Mutating an antibody Fv against Sulfitobacter succinate dehydrogenase

A glutamine in a proline-rich loop, touched by both antibody chains, marks this site on Sulfitobacter succinate dehydrogenase. Nearby helices add hydrophobic and polar side chains. Every structure and binding effect described here is a computed prediction, not a measurement.

Target, possibly one domain of the protein: MIRACLFTAIVALSACAEVQTAADKTGRKAATSAVTEVIAINFPQVPKPLIETFTGCIIDNAAAVEVRELAKASIVGVDDDTVAVVRNVMSRPATQTCLRDRALTSL

Starting design: VH: QITLKESGPTLVKPTQTLTLTCTFSGFSLSTPGVSVSWIRQPPGKALEWLASINYNDVKSNNPSLKSRLTVTKDTSKNQVVLTMTNMDPVDTATYYCAREHYDSDDDEQSAVWGQGTLVTVSS VL: DIQMTQSPSSLSTSVGDRVTITCRASQGIFLFLAWYQQKPGKAPKLLIYAASRLASGVASRFSGSGSGTDFTFTISSLQPEDVATYFCQQQFSNQYTFGQGTKLEIK

Backbone model:
Amino acid sequence: MIRACLFTAIVALSACAEVQTAADKTGRKAATSAVTEVIAINFPQVPKPLIETFTGCIIDNAAAVEVRELAKASIVGVDDDTVAVVRNVMSRPATQTCLRDRALTSL
Amino acid sequence: QITLKESGPTLVKPTQTLTLTCTFSGFSLSTPGVSVSWIRQPPGKALEWLASINYNDVKSNNPSLKSRLTVTKDTSKNQVVLTMTNMDPVDTATYYCAREHYDSDDDEQSAVWGQGTLVTVSS
Amino acid sequence: DIQMTQSPSSLSTSVGDRVTITCRASQGIFLFLAWYQQKPGKAPKLLIYAASRLASGVASRFSGSGSGTDFTFTISSLQPEDVATYFCQQQFSNQYTFGQGTKLEIK
Repeated sequence: MIRACLFTAIVALSACAEVQTAADKTGRKAATSAVTEVIAINFPQVPKPLIETFTGCIIDNAAAVEVRELAKASIVGVDDDTVAVVRNVMSRPATQTCLRDRALTSL
Repeated sequence: QITLKESGPTLVKPTQTLTLTCTFSGFSLSTPGVSVSWIRQPPGKALEWLASINYNDVKSNNPSLKSRLTVTKDTSKNQVVLTMTNMDPVDTATYYCAREHYDSDDDEQSAVWGQGTLVTVSS
Repeated sequence: DIQMTQSPSSLSTSVGDRVTITCRASQGIFLFLAWYQQKPGKAPKLLIYAASRLASGVASRFSGSGSGTDFTFTISSLQPEDVATYFCQQQFSNQYTFGQGTKLEIK
């Protein structure tokens, strides 16, 4: 990714940003799929209408490395390590605030 | 009326394997949002959740006991079975099974517990 | 692993008094907390789930509040039949950890 962007320095600043944004969007979409699956199976206490809200709060507060790990899981399959990543992100104060603001308002 | 009853040995020797059966009535483990859990309570101590199995056959084990626990279900017999290996005197406890139901459409949760069975582990 | 710490460990008070029991999680669990009542020689009974929702058939004098890591259970006016041990339980992780319990007695 980064090495491809270095070949066209002047155009590369805009092209690298656009390529990075497209890769981030693709990774975010794949991670969303994995997180949705984790929530649906491992958090039955989450009402169906709120699964999207929980997933969004989790993805929005995940580190880049965690988003990549979740995106990989959407391809190779969700396992116990995937569930552990989701729980770790969900426990963060920022994620808890996001859930309180978005999920409680929707209730 | 939902009822659950735990059955199995009340005395087990150290190193033996414990097998407990939860026999229930008044609900089906095929019903969406339903699970059956095993919980234990050592005399005078806190409750400890052990394992569960739900209507989709999704299993969960307490990570601190993971390698010792197996949970299975027989929906046609209304039974859930807990197997716990390598018993030790510290495992002496009352063992409960419980039916938990989460209705995700109505955001309601309920729980009904069996009466429990005391299992003593001693030589 | 998520630890649940209840306070106090025991409480002796009078009929008609307001009772407050607290439960603290070692990490954020959102609203995934339940309160159970256990009378001697009996199985626990679910009183409150999702931190604040009253289980069916439970008297309205019982209530719960909190989110994240700090939770409170309240009996608005203690009745003689409320003598029991009370437990919180996190329903966030597959450990489903219970607090150590609070023994409630009447003076």

Numbering runs sequentially along each chain, without an antibody scheme. Binder residues carry VH or VL, and unlabelled residues are the target's, like that glutamine, Q45. Each mutant is built on and compared with the working design, the best so far.

1. VH H101Y with VL Q91S is likely a major setback. VH H101 has no steady contact, while VL Q91 hydrogen-bonds through its backbone to Q45. Serine retains that backbone, but the mutant cannot be placed reliably on the target, so the cause is unclear.

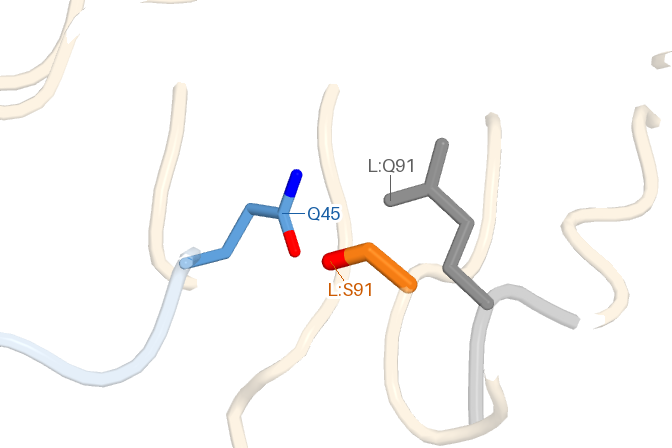
VL Q91S beside Q45, with the old side chain gray, the new one orange and the target blue. Throughout, dashed lines are the polar contacts of just the one model drawn; the text follows the consensus of the predictions, so the two can differ.

2. With VH Y102M and VL G28N, the mutant is probably a much weaker binder. Methionine removes a ring resting on P44 and Q45, and asparagine adds bulk where the glycine backbone bonds to S91. Either could hurt, and no dependable pose emerges.

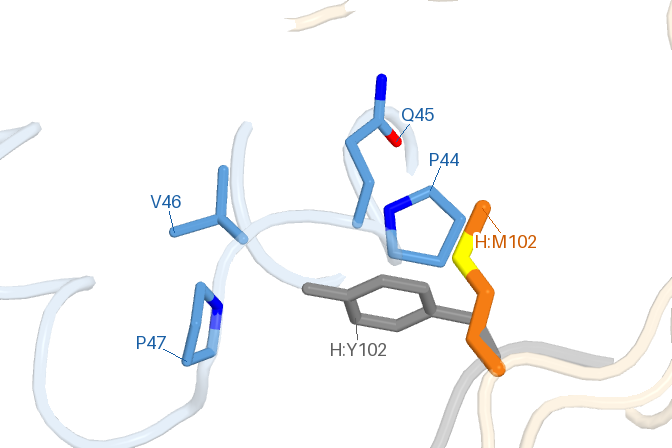
VH Y102M overlaid on the earlier pose, near P44, Q45, V46 and P47.

3. VH S104Y plus VL Q91E comes out far worse in the prediction. Tyrosine replaces a serine grazing K48, and glutamate adds charge at a position bonded to Q45. The new contacts are uncertain, though both losses involving VL Q91 suggest its side chain matters.

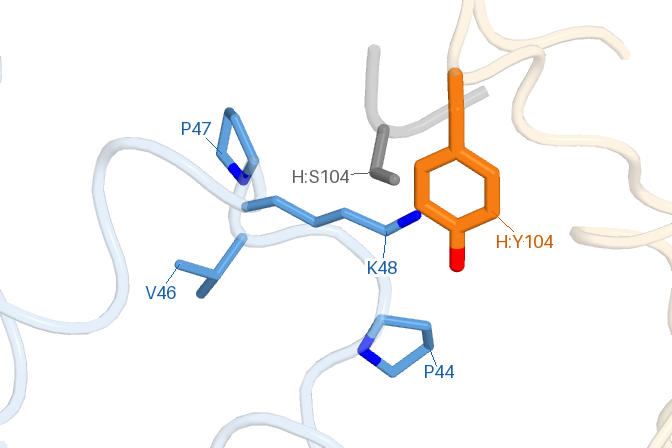
VH S104Y overlaid on the earlier pose, near P44, P47 and K48.

4. For VH Y102Q with VL F32Y, predicted affinity falls. The VH ring against P44 and Q45 disappears, and the VL ring against Q45, V46 and F54 gains a hydroxyl. Added polarity may suit these largely nonpolar neighbours poorly, but the mutant's placement is unresolved.

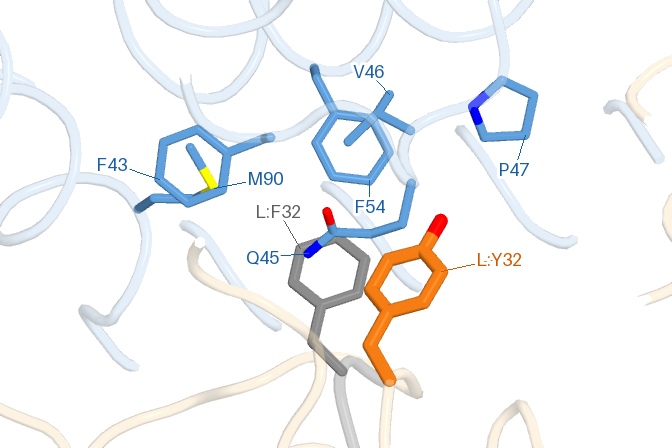
VL F32Y among F43, Q45, V46, F54 and M90.

5. Carrying VH D105L and VL L31F, the Fv is expected to bind far worse. An acid at the edge of K48 is lost, and the leucine touching target L104 becomes a larger ring. Without a trustworthy pose, lost attraction and crowding remain guesses.

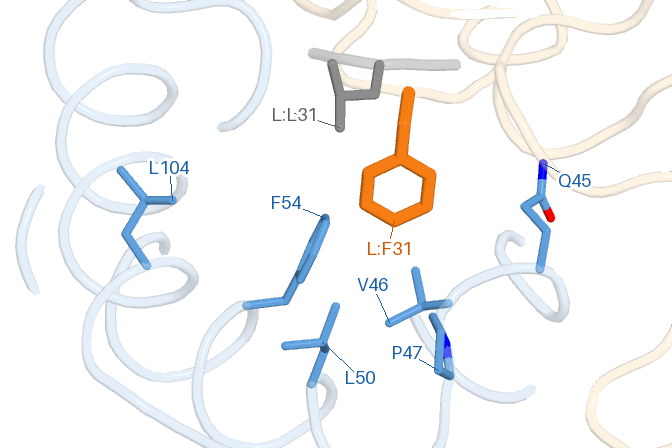
VL L31F near target L50, F54 and L104.

6. VH Y102F with VH D107I brings a large increase in predicted binding. Phenylalanine keeps the packing on P44 and Q45. Where aspartate meets only P47, isoleucine also reaches target L50 and L107, plausibly a better match for this hydrophobic patch. The VH S104 backbone now bonds to that of K48, VL F30 reaches A103, and VL F92 switches its backbone bond from R87 to Q45. Neither mutation is tested alone, and both enter the working design.

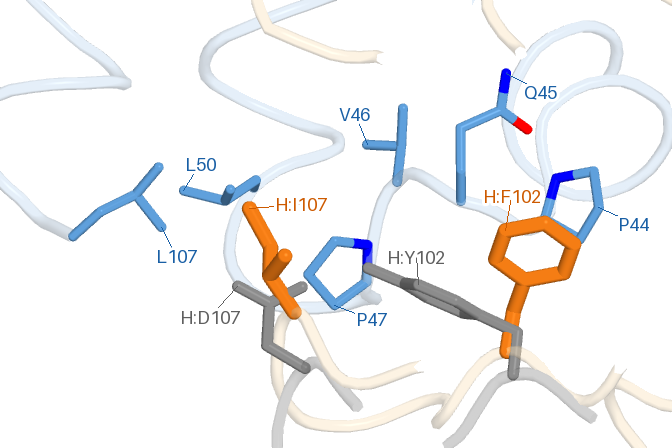
VH Y102F and VH D107I with target P44, Q45, P47, L50 and L107.

7. VL G28R with VL F32I is likely a big step backward. Arginine replaces the glycine bonded to S91, and isoleucine replaces the ring covering Q45, V46 and F54. Crowding or lost coverage could be responsible, but the model settles on no clear arrangement.

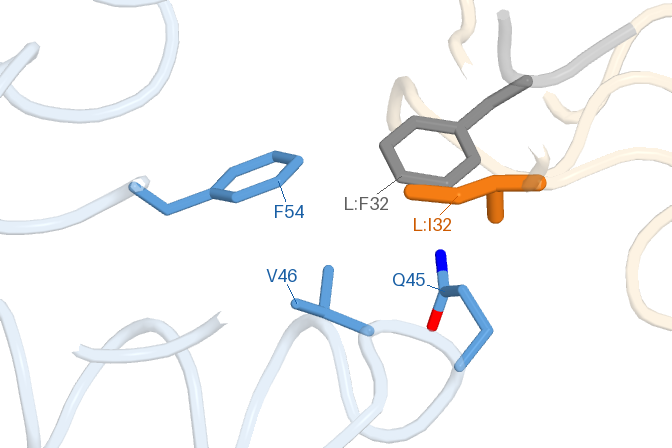
VL F32I beside Q45, V46 and F54.

8. Versus the working design, VH I107E with VL R53S probably binds much more weakly. Glutamate keeps P47 but loses target L50 and L107, and serine gives up a faint touch on that same L107. A new salt bridge from VH D105 to K48 apparently cannot offset the lost hydrophobic packing and VL backbone bonds.

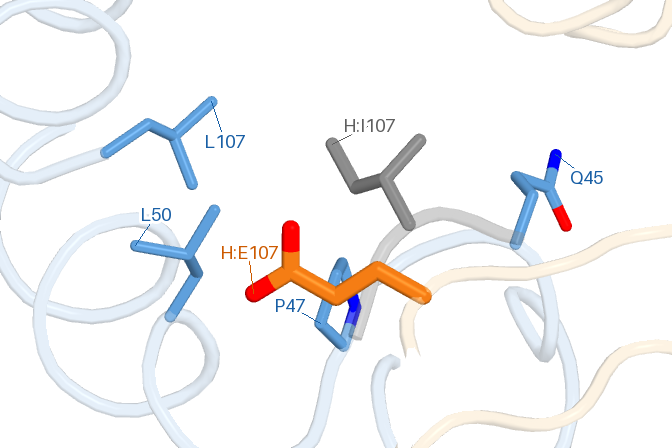
VH I107E with target P47, L50 and L107.

9. VH I107M plus VL F30T is computed to be far worse. Methionine stays hydrophobic, but threonine seems too small to replace a ring spanning target F54, L99, A103 and L104. No reliable complex is available to check this reading.

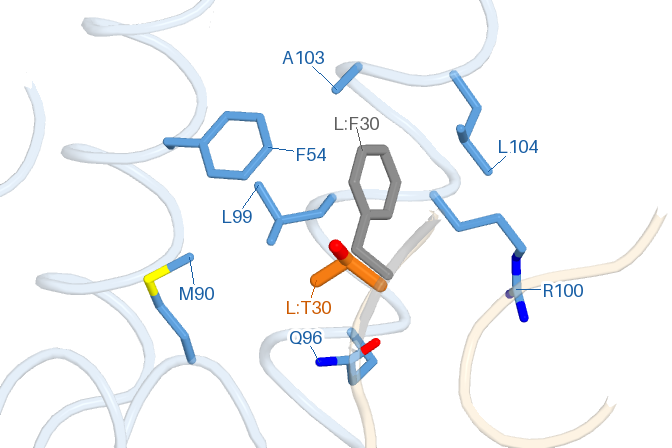
VL F30T among target F54, Q96, L99, A103 and L104.

10. For VL F30L with VL F92L, modelled affinity drops sharply. VL L30 keeps F54 and L99 but loses target A103, L104 and the backbone bond to Q96. VL L92 keeps M90 but loses R87, S91 and the bond to Q45. Hydrophobicity alone seems insufficient without the rings' reach.

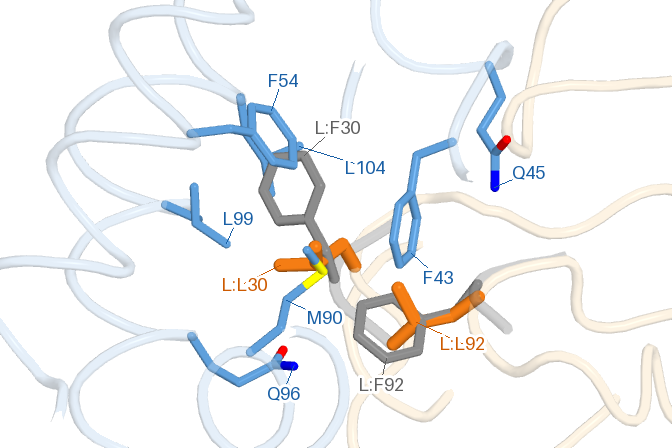
VL F30L and VL F92L with Q45, F54, M90 and L99.

11. Carrying VH S104Y and VH I107D, the Fv is predicted to bind much less well. Tyrosine lies against P47 and K48, but the backbone bond to K48 goes. Aspartate retains only P47, again suggesting that the neighbouring target leucines prefer a nonpolar partner.

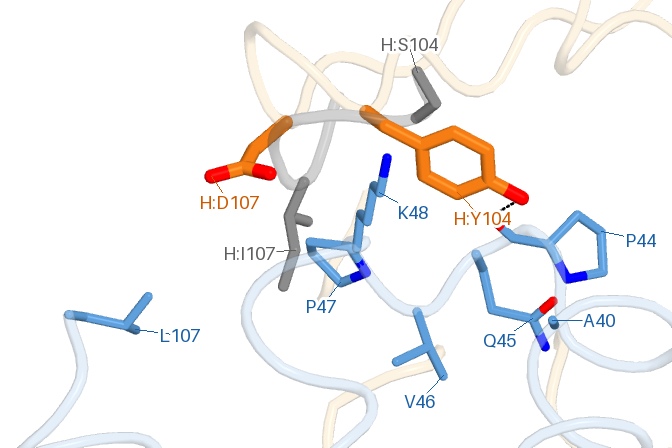
VH S104Y and VH I107D near target P47, K48 and L107.

12. VH D105R with VH D106R gives a decrease in computed binding. Both aspartates brush P47, and VH D105 also skirts K48 and P49, whereas neither arginine holds a contact. Repulsion from the positive K48 is a plausible reason.

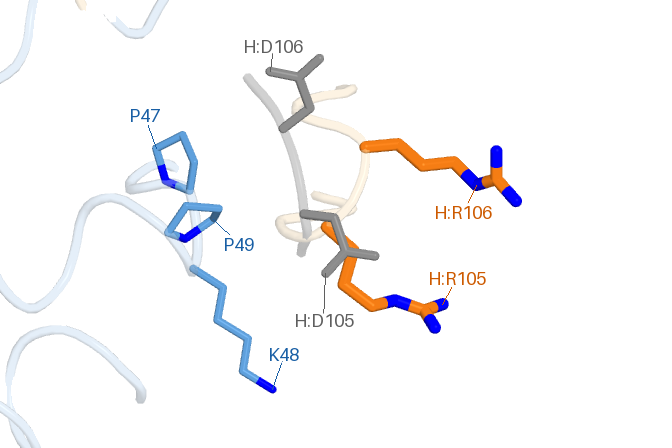
VH D105R and VH D106R near P47, K48 and P49.

13. VH Q109D with VL F30Y is likely a severe setback. VH Q109 has no lasting contact, while VL F30 sits among hydrophobic residues, where a hydroxyl could be costly to bury. The pose is uncertain, and an indirect effect of the new acid remains possible.

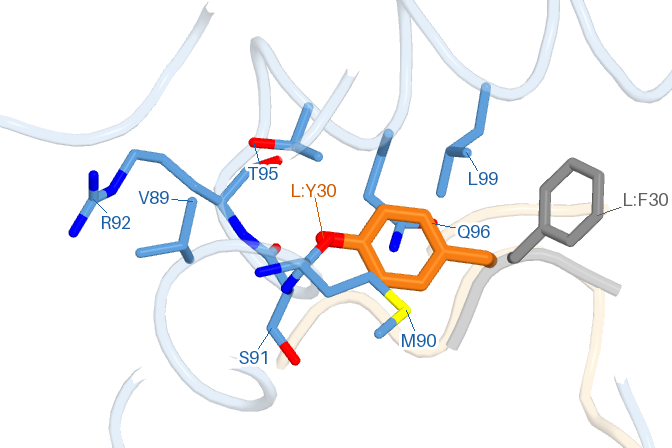
VL F30Y overlaid on the earlier pose, near M90, Q96 and L99.

14. With VH D103W and VL G28H, the mutant is probably by far the weaker binder. Aspartate only grazes P44 and P47, while tryptophan contacts A40, P44 and K48 and bonds to the loop backbone. Histidine meets Q96 but loses glycine's bond to S91. The pose shifts, breaking the VH S104 and VL Q27 hydrogen bonds, so new contacts apparently displace more useful ones.

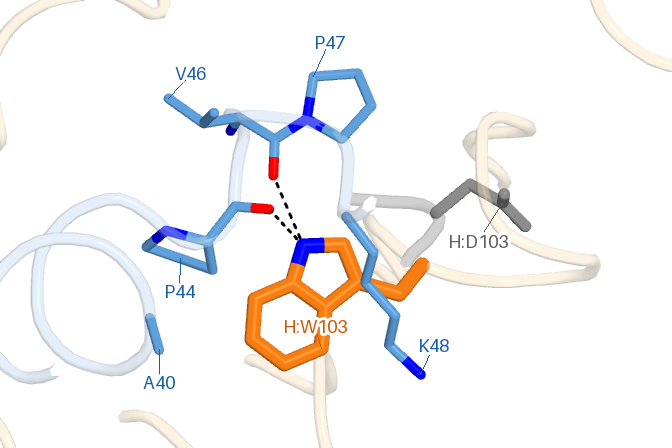
VH D103W with A40, P44, V46 and K48.

15. VH D106L plus VL N94Q fares far worse in the prediction. Leucine loses a marginal contact with P47, and glutamine, like asparagine, just skims R87. These local changes explain little, although backbone bonds to K48 and S91 disappear elsewhere.

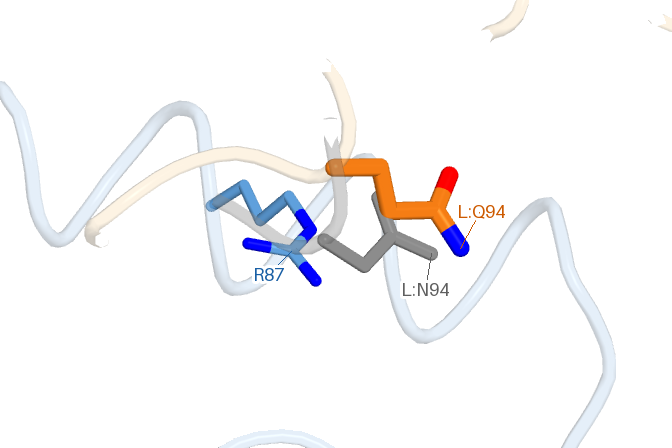
VL N94Q beside R87.

16. For VH D105W with VL F32L, expected affinity falls steeply. Tryptophan turns glancing contacts with K48 and P49 into packing, but leucine holds only Q45, releasing V46 and F54. Hydrogen bonds to S91 also vanish, suggesting a loosened VL grip.

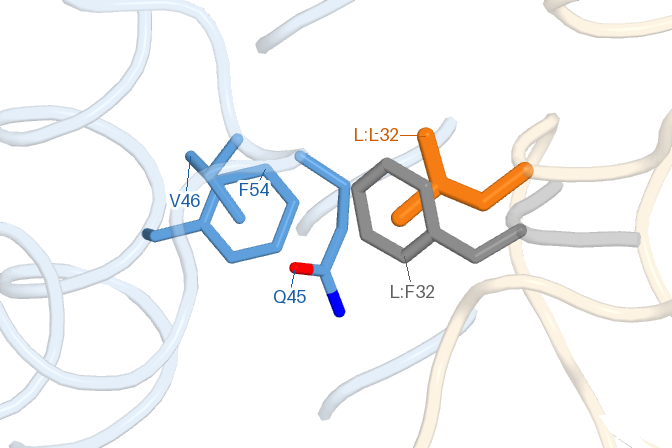
VL F32L with Q45, V46 and F54.

17. Carrying VH S104Q and VH D105E, the Fv is predicted to bind better. Glutamine preserves the backbone bond to K48 and adds a hydrogen bond to the P44 backbone, presumably through its longer reach. Glutamate keeps the negative charge and light contact with P47, K48 and P49. Their contributions cannot be separated, and both join the working design.

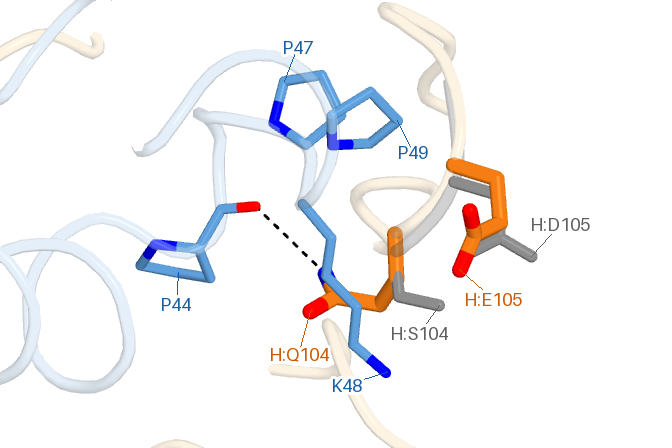
VH S104Q and VH D105E with P44, P47, K48 and P49.

18. VH S35I with VH D106E produces a decrease in modelled binding. Isoleucine gains a faint touch on P44, and glutamate loses one on P47. VH Q104 engages P44 and V46 more closely, but VH I107 leaves target L107, which may outweigh that gain.

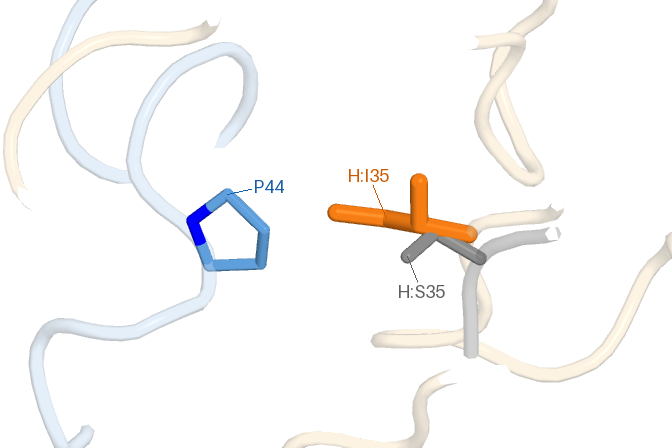
VH S35I near P44.

The best design overall is mutant 17, carrying VH Y102F, VH S104Q, VH D105E and VH D107I. It has a confidently modelled interface and is predicted to bind far better than the start.

Final design: VH: QITLKESGPTLVKPTQTLTLTCTFSGFSLSTPGVSVSWIRQPPGKALEWLASINYNDVKSNNPSLKSRLTVTKDTSKNQVVLTMTNMDPVDTATYYCAREHFDQEDIEQSAVWGQGTLVTVSS VL: DIQMTQSPSSLSTSVGDRVTITCRASQGIFLFLAWYQQKPGKAPKLLIYAASRLASGVASRFSGSGSGTDFTFTISSLQPEDVATYFCQQQFSNQYTFGQGTKLEIK

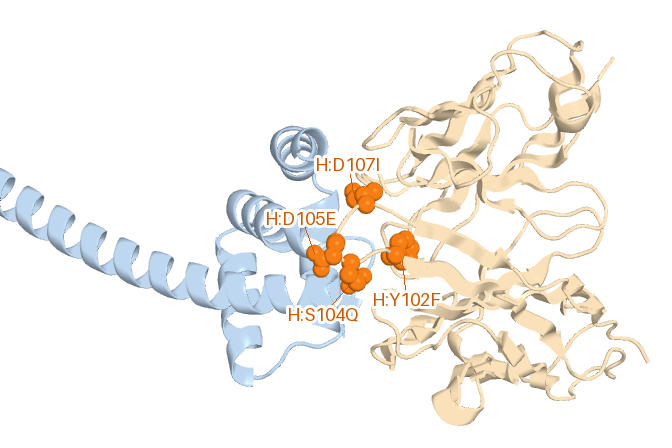
The final complex, with the target pale blue, the binder pale orange and the changed side chains as orange spheres.

The predictions favor a VH loop that matches the target's proline-rich stretch: phenylalanine at VH 102 against P44 and Q45, glutamine at VH 104 bonding to backbone, an acid at VH 105 near K48, and isoleucine at VH 107 against target L107. These preferences are all inferred from paired mutations.

On VL, they favor keeping the phenylalanines: VL F30 against F54 and L99, VL F32 against V46 and F54, and VL F92 against M90. Around them, VL Q27 and VL G28 bond to S91, VL Q91 to Q45, and VL N94 to R87. They argue against shrinking or hydroxylating the VL rings, enlarging VL G28, placing an acid at VH 107 or arginines near K48, and adding bulk that costs existing hydrogen bonds.